# Designing a minibinder for a DUF3775 domain-containing protein

The target is a DUF3775 domain-containing protein from Gammaproteobacteria.

Target sequence: MNIDVDSFSQSVASLDADLLELNNEEKLESAVYVAAFNLHRNGGVDLDDLVSLLRRAELGCDNNEFALLLAKTTNVDWLYDEGTEKMLKFVIEKLLEGIEYYSHNDQ

Starting binder sequence: SSKAEELIRMLENGEGSEEEAIEILKEIKETEEVDSELKPRIMDAIPMAVNISNDVKVDLLVILNQ

The predicted pose of the binder on its target:
Amino acid sequence: MNIDVDSFSQSVASLDADLLELNNEEKLESAVYVAAFNLHRNGGVDLDDLVSLLRRAELGCDNNEFALLLAKTTNVDWLYDEGTEKMLKFVIEKLLEGIEYYSHNDQ
Amino acid sequence: SSKAEELIRMLENGEGSEEEAIEILKEIKETEEVDSELKPRIMDAIPMAVNISNDVKVDLLVILNQ
Repeated sequence: MNIDVDSFSQSVASLDADLLELNNEEKLESAVYVAAFNLHRNGGVDLDDLVSLLRRAELGCDNNEFALLLAKTTNVDWLYDEGTEKMLKFVIEKLLEGIEYYSHNDQ
Repeated sequence: SSKAEELIRMLENGEGSEEEAIEILKEIKETEEVDSELKPRIMDAIPMAVNISNDVKVDLLVILNQ
């Protein structure tokens, strides 16, 4: 994986621990869309590499590499229990959707 | 469309308060239909707003998508 951690951290700041502790799917999805917008616009993260990492995480193939990246940037242990793992799966799914959504705004 | 365009302009220019943005968006949702052309523009403008905290950006997106 060749993801710039500092650029990723800046882009996903909307996923801080306070928002995720609310455990509200609407708020979490919205925070993911803010993060997806920033990932798209800031340009410091190679989106093809990130999408590849997210797809592997979705399939369970990369030994939780994305979860560790996200933990470094959000101060949340996304593999702590079944509840946080469910939130992680939701974040992965919605981040893929959000990146795709904002990519269409580049016509 | 004038309220939605006003909101977009405020967000893009970093003008107004967080409270004003919330109130305008709620008014739009109550009195206007946010059609397929306006919704993407609002979706883009919300994250761009330099005067709006991430917590409020999240709240605005929740309202928009209700």

Every structure and effect on binding described here is predicted by computation rather than measured.

## Round 1: P47K

P47K is predicted to weaken binding. In the starting design, which is the first baseline, P47 lies in the binder's third helix and rests against the target's F37. With lysine there, the complex cannot be modelled with confidence. A compact proline ring suits an aromatic surface, and a long, charged side chain may cover it less well.

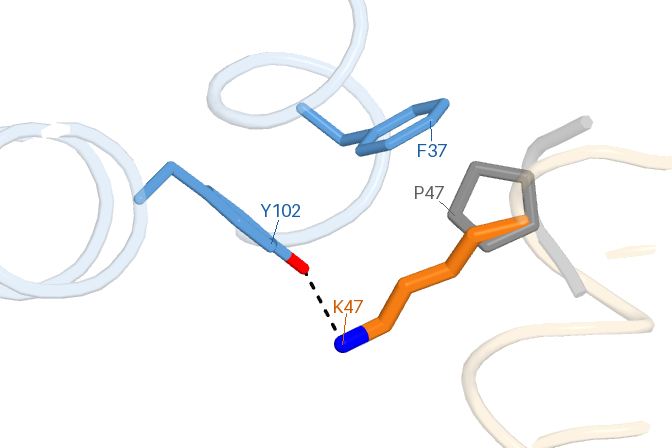
P47K near the target's F37 and Y102, with the old side chain in gray, the new one in orange and target residues in blue. The close-ups each come from a single predicted structure, whose polar contacts are dashed; the discussion ignores those that don't recur across predictions.

## Round 2: V62I

With V62I, computed binding goes down. V62, in the binder's fourth helix, fits against the target's E26 and K27, and the variant has no reliable placement. Isoleucine keeps the branched, nonpolar character of valine and adds only one carbon, so the result suggests that there is little spare room here.

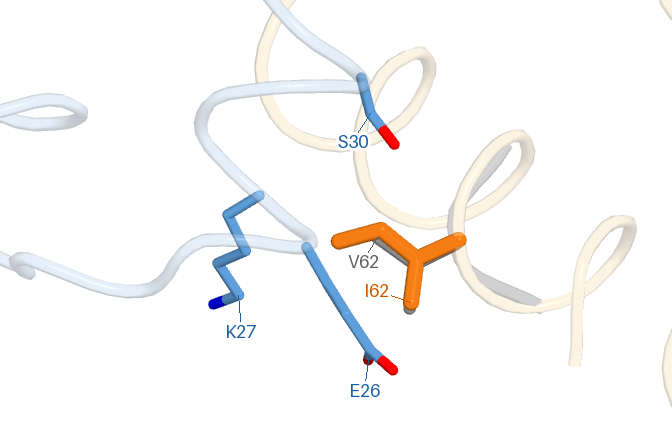
V62I laid onto the baseline's pose, with the target's E26, K27 and S30.

## Round 3: V62Q

V62Q ranks lower than the baseline. Glutamine could in principle hydrogen bond to the target's E26 or K27, but no dependable binding mode emerges to replace the valine's packing. Both replacements at this position are longer than valine, so size may matter more than polarity.

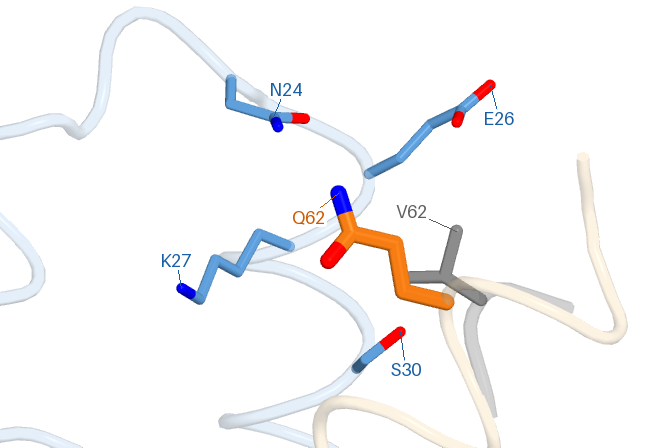
V62Q beside the target's N24, E26, K27 and S30.

## Round 4: D55I/V58D

D55I/V58D is predicted to be harmful. Both positions are in the binder's fourth helix, where D55 sits near the like-charged D16 of the target and V58 nestles among the target's K27, S30 and A31. The variant's interface is unresolved. Burying a carboxylate in place of V58 could cost more than is saved by removing the repulsion at 55, although the two effects cannot be separated.

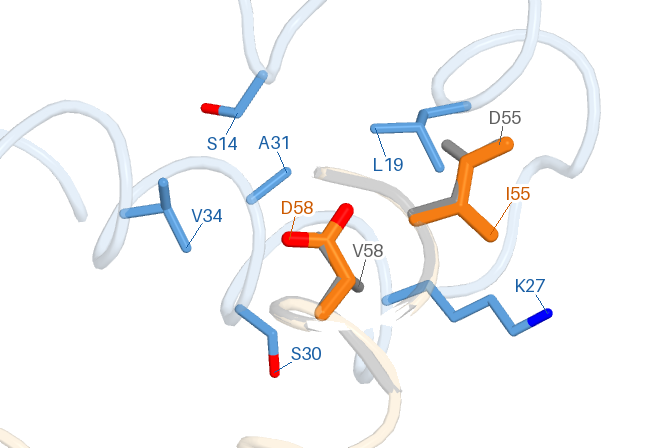
D55I/V58D laid onto the baseline's pose, with the target's S14, L19, K27, S30, A31 and V34.

## Round 5: K57R

K57R lowers computed binding. K57, in the binder's fourth helix, leans on the target's V34, a nonpolar partner that suits the hydrocarbon part of lysine. Arginine keeps the charge, yet the model no longer docks the binder convincingly. Its broad guanidinium group may be harder to accommodate beside this surface.

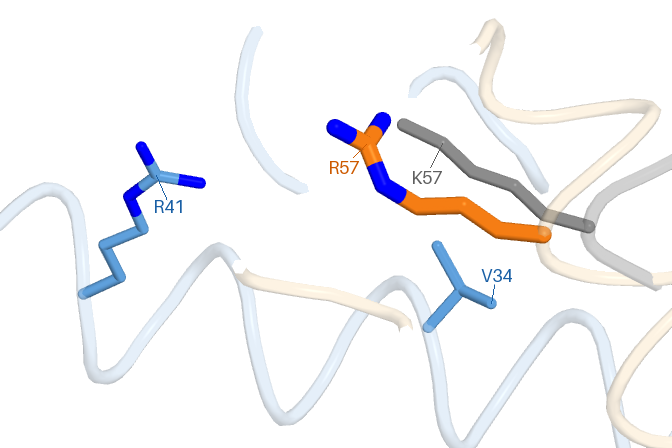
K57R with the target's V34 and R41.

## Round 6: K57L

K57L is predicted to be tolerated, ranking about level with the baseline. The leucine meets the target's F37 instead of V34, and its neighbours rearrange. The binder's I46 gains contact with F37 as M48 loses it, P47 reaches the target's Y102, and N54 takes up V34.

These exchanges seem to cancel out, which suggests that position 57 can do without a charge if it offers suitable nonpolar packing. The mutation is not carried forward.

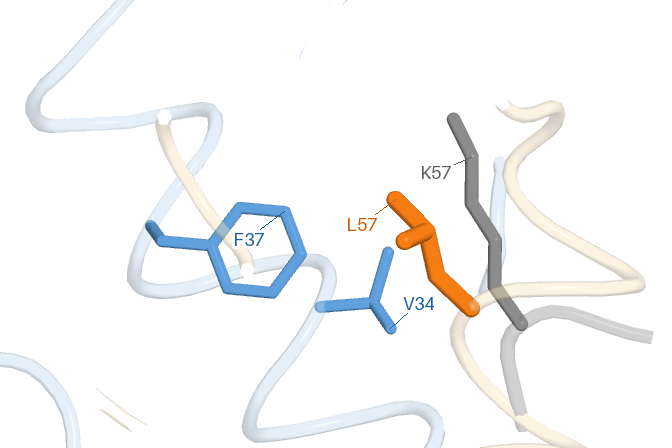
K57L with the target's V34 and F37.

## Round 7: D55R/D59F

Binding is predicted to weaken with D55R/D59F. In the baseline, the binder's D55 is close to the target's D16, and D59 forms a salt bridge with the target's K27. Arginine might complement D16, while phenylalanine cannot keep the salt bridge. The variant's orientation on the target is uncertain, and either mutation could be responsible.

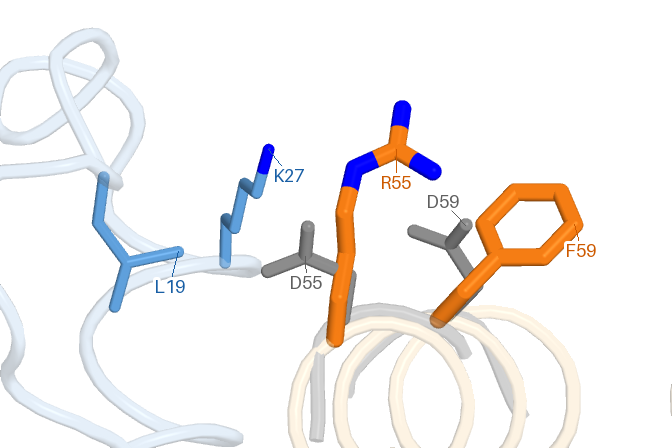
D55R/D59F near the target's L19 and K27.

## Round 8: L61I/Q66H

L61I/Q66H is predicted to be damaging. L61 in the binder's fourth helix lies against the target's S30, whereas Q66, at the end of the chain, only grazes the target's E26. No trustworthy complex is obtained. Isoleucine branches closer to the backbone than leucine and might spoil the fit, but this round cannot distinguish that from an effect of the histidine.

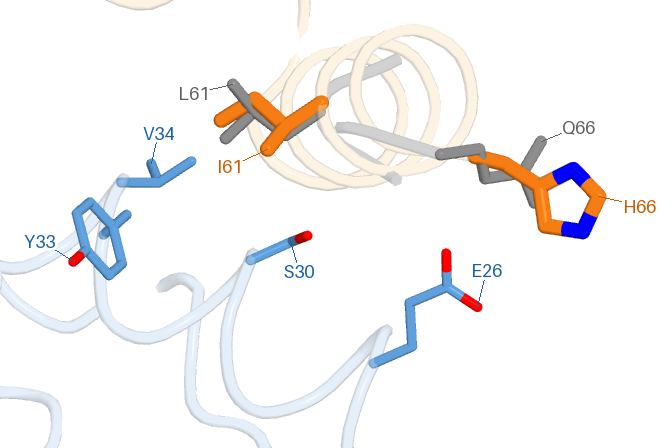
L61I/Q66H with the target's E26, S30, Y33 and V34.

## Round 9: V58A/L61N

Computed binding falls with V58A/L61N. The binder's V58 and L61 are about a helical turn apart and both cover the target's S30, with V58 also touching K27 and A31. Alanine shrinks one side chain and asparagine makes the other polar. The binder no longer settles into a clear position, plausibly because the pair strips away too much nonpolar surface.

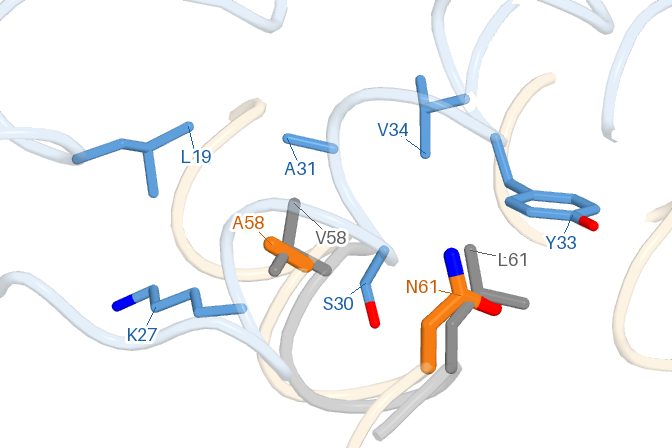
V58A/L61N with the target's L19, K27, S30, A31, Y33 and V34.

## Round 10: P47E

P47E ranks below the baseline. As with lysine in round 1, the proline that lies on the target's F37 is gone and the docking becomes unreliable. Since both charges are disfavored, the sign of the charge is unlikely to be the issue. The site may need a compact nonpolar residue, or the shape that proline gives the binder's helix.

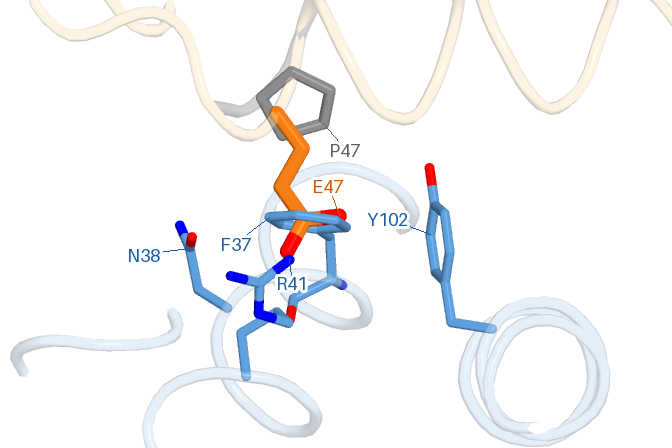
P47E laid onto the baseline's pose, with the target's F37, N38, R41 and Y102.

## Round 11: M43V

The prediction for M43V is weaker binding. M43, in the binder's third helix, lies against the target's Y33 and Y101 and has a backbone hydrogen bond to Y102. The valine variant yields no well-defined interface. Valine is also hydrophobic, but it is short and rigid, and probably cannot reach along the tyrosine rings as methionine does.

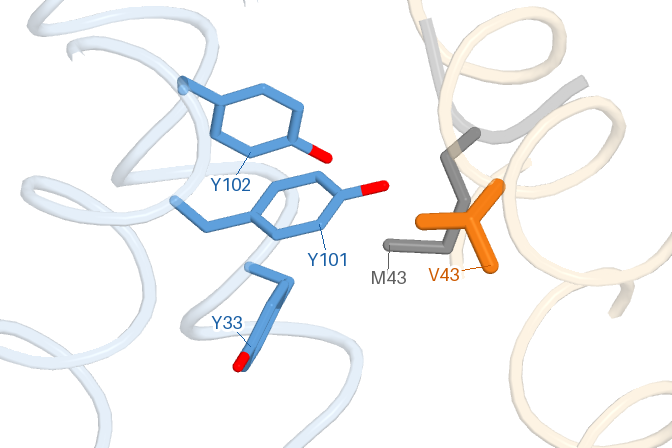
M43V with the target's Y33, Y101 and Y102.

## Round 12: E12Q/M48R

E12Q/M48R is predicted to strengthen binding greatly, and it becomes the new baseline. Position 12, in the binder's first helix, has no steady contact with the target as either glutamate or glutamine. In the third helix, R48 keeps the contact that M48 makes with the target's F37, though it also brings a positive charge near the target's R41.

Arginine can lie flat against an aromatic ring, and both mutations make the binder less negative, which may suit a target that is acidic overall. The contacts alone do not explain so large a gain, and neither mutation can be given sole credit.

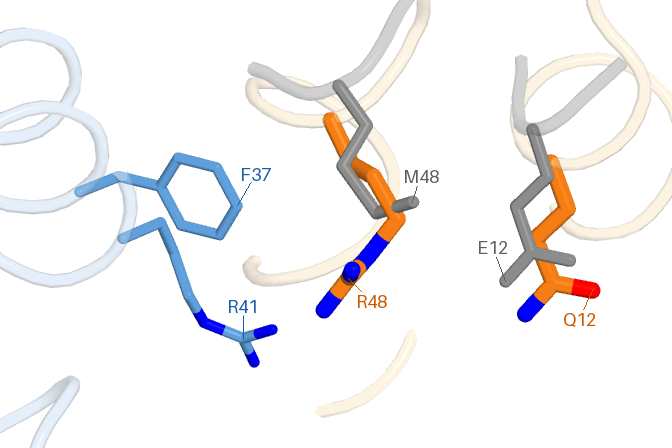
E12Q/M48R, shown with the target's F37 and R41.

## Round 13: D44E/L61Y

D44E/L61Y ranks far lower than the new baseline. The binder's D44, in the third helix, only brushes the target's F37 and Y102, while L61 sits against S30. Both replacements are larger, and the resulting complex is too uncertain to interpret. A tyrosine ring may crowd the space that leucine fills, but the longer acid at 44 could also contribute.

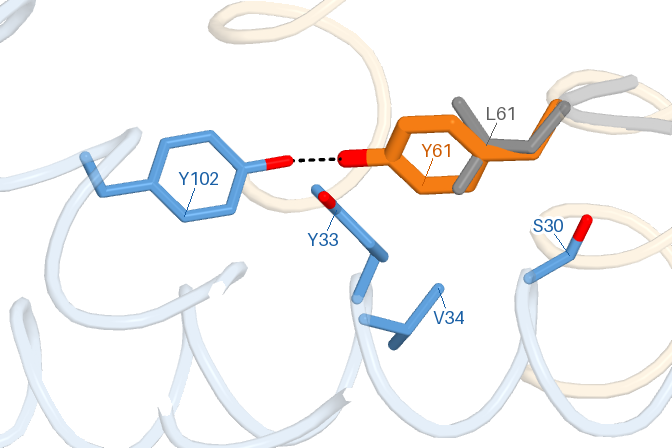
L61Y with the target's S30, Y33, V34 and Y102.

## Round 14: L61I

L61I alone makes computed binding drop sharply. The binder's L61 touches the target's S30 in the baseline, but its isomer gives no credible docking. This isolates one of the mutations from round 8, now on a different baseline. With size and hydrophobicity essentially unchanged, the likely cause is shape, or isoleucine's lower preference for helices.

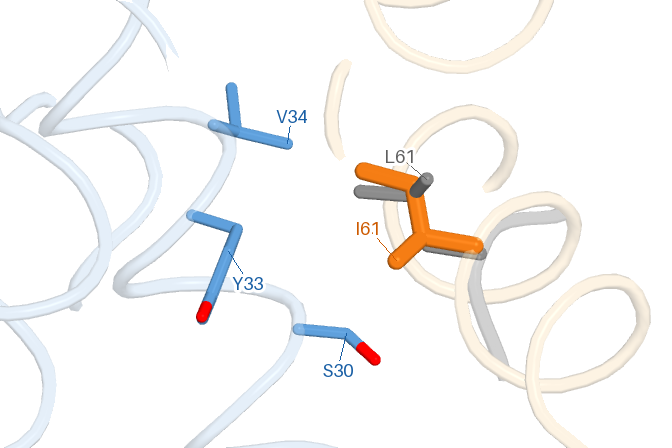
L61I with the target's S30, Y33 and V34.

## Round 15: P40V

P40V is predicted to be very harmful. P40, in the binder's third helix, has only glancing contact with the target's Y101 and N105, yet the valine variant cannot be placed with any certainty. Such light contact does not account for the loss. Proline may instead matter by constraining the backbone that presents the rest of this helix.

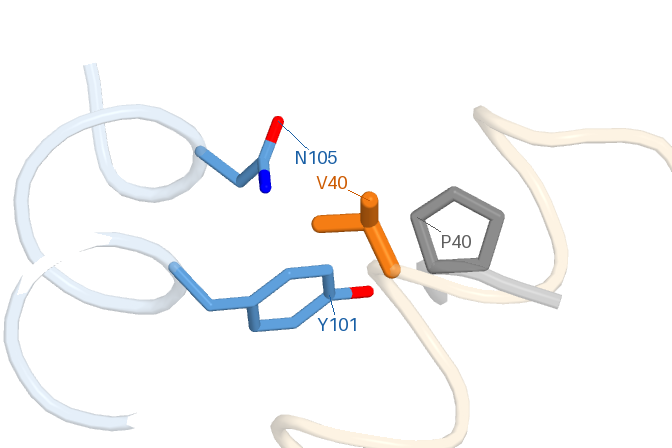
P40V with the target's Y101 and N105.

## Round 16: N54G/D59N

A large fall in computed binding follows N54G/D59N. In the binder's fourth helix, glycine removes the side chain that meets the target's S14 and may loosen the helix, while asparagine removes the charge that pairs with the target's K27. The model finds no convincing arrangement of the two proteins, and the share of each mutation is unknown.

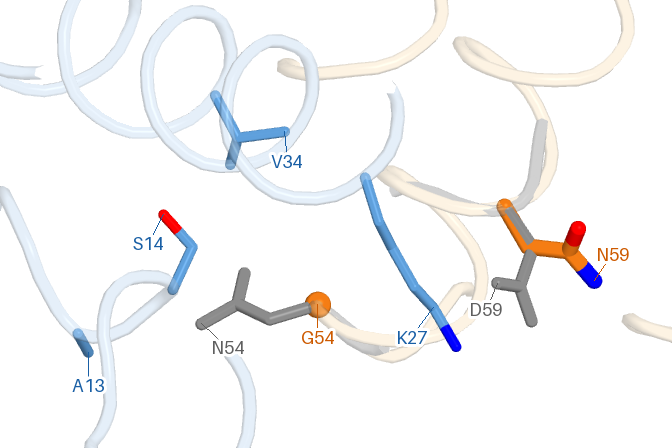
N54G/D59N laid onto the baseline's pose, with the target's A13, S14, K27 and V34.

## Round 17: N54S

N54S is predicted to weaken binding severely. The binder's N54 rests on the target's S14, and with serine the binding mode is left in doubt. D59 is untouched this time, so shortening residue 54 is enough to cause a large loss. Serine is still polar, which suggests that the site needs the reach or the amide group of asparagine.

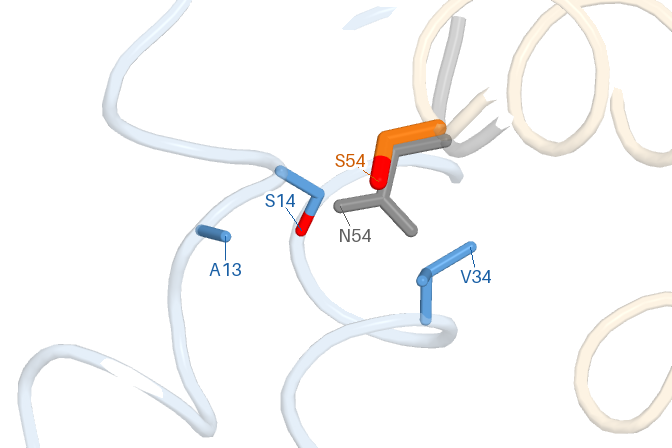
N54S with the target's A13, S14 and V34.

## Round 18: R48K

R48K ranks much lower than the baseline. The binder's R48 lies on the target's F37, near R41, and lysine does not sustain a reliable complex despite carrying the same charge. Positive charge at 48 therefore appears insufficient, and arginine's length or flat guanidinium group may be what counts. This shows that the baseline depends on residue 48, but leaves the contribution of E12Q open.

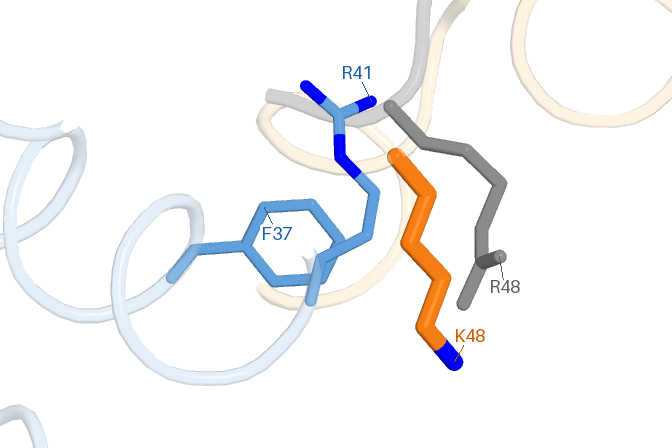
R48K with the target's F37 and R41.

## Round 19: M43K

M43K is predicted to be advantageous and is carried forward. K43 keeps methionine's contact with the target's Y33, but loses the one with Y101 and the backbone hydrogen bond to Y102. Elsewhere, the binder's P47 and L61 both gain contact with Y33, and N54 forms a hydrogen bond to the target's N38. The salt bridge between the binder's D59 and the target's K27 disappears.

Lysine, like methionine and unlike valine, has a long unbranched chain that can lie along a tyrosine ring. The gain may come from a shift in seating that gathers the binder more closely around Y33.

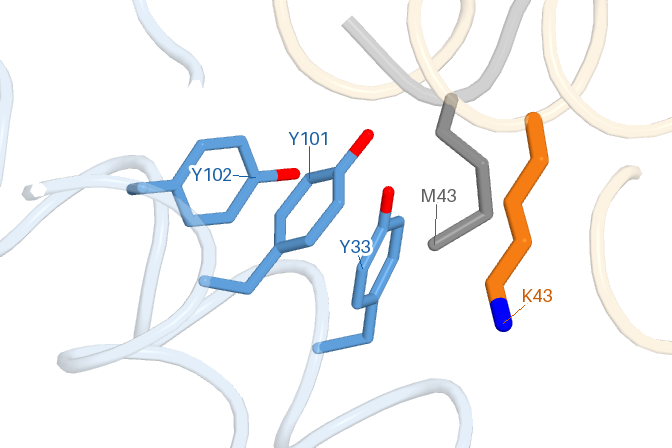
M43K with the target's Y33, Y101 and Y102.

## The resulting design

The best design carries E12Q/M43K/M48R. It ranks far higher than the starting binder, and its interface is predicted with confidence.

Final binder sequence: SSKAEELIRMLQNGEGSEEEAIEILKEIKETEEVDSELKPRIKDAIPRAVNISNDVKVDLLVILNQ

In the model of this design, the binder's R48 touches the target's F37 and also forms a salt bridge with D106, which offers another possible reason for arginine's fit. The binder's N65 lies against the target's E26 and hydrogen bonds to it.

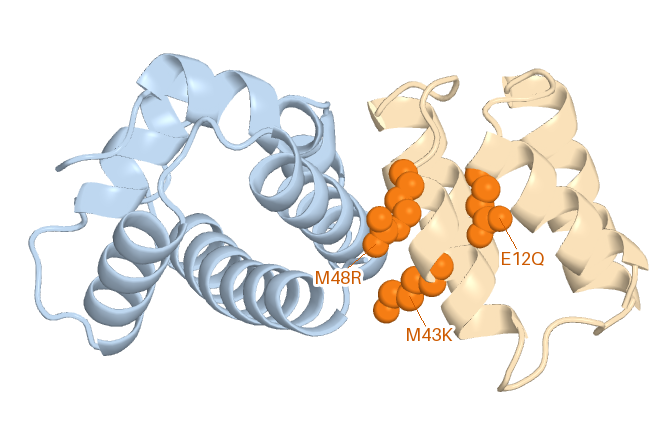
The whole final complex, with the target in pale blue, the binder in pale orange and the side chains that differ from the start as orange spheres.

## What the target wants from a binder

The predictions favor a binder whose third helix covers the target's Y33 and F37. They favor a long, flexible side chain at binder position 43, with lysine ahead of methionine, a proline at 47 that touches both rings, and an arginine at 48 that reaches F37 and D106. Proline is also preferred to valine at 40, although it makes little contact.

On the binder's fourth helix, the predictions favor asparagine at 54 for the target's S14 and N38, and lysine at 57 against V34, with leucine about equal on the starting design. V58, L61 and V62 provide closely fitted nonpolar packing along the target helix from E26 to Y33, and N65 adds a polar contact at the edge. The salt bridge from D59 appears dispensable, since the best design lacks it. The preferences at 12, 44, 55, 58, 59 and 66 are less certain, because these positions only change in pairs.

The changes to avoid, according to the predictions, are valine at 43, charged residues at 47, shorter residues at 54 and longer ones at 62. Even conservative swaps such as R48K, K57R and L61I are disfavored, so side-chain shape seems to matter at this surface as much as chemical class.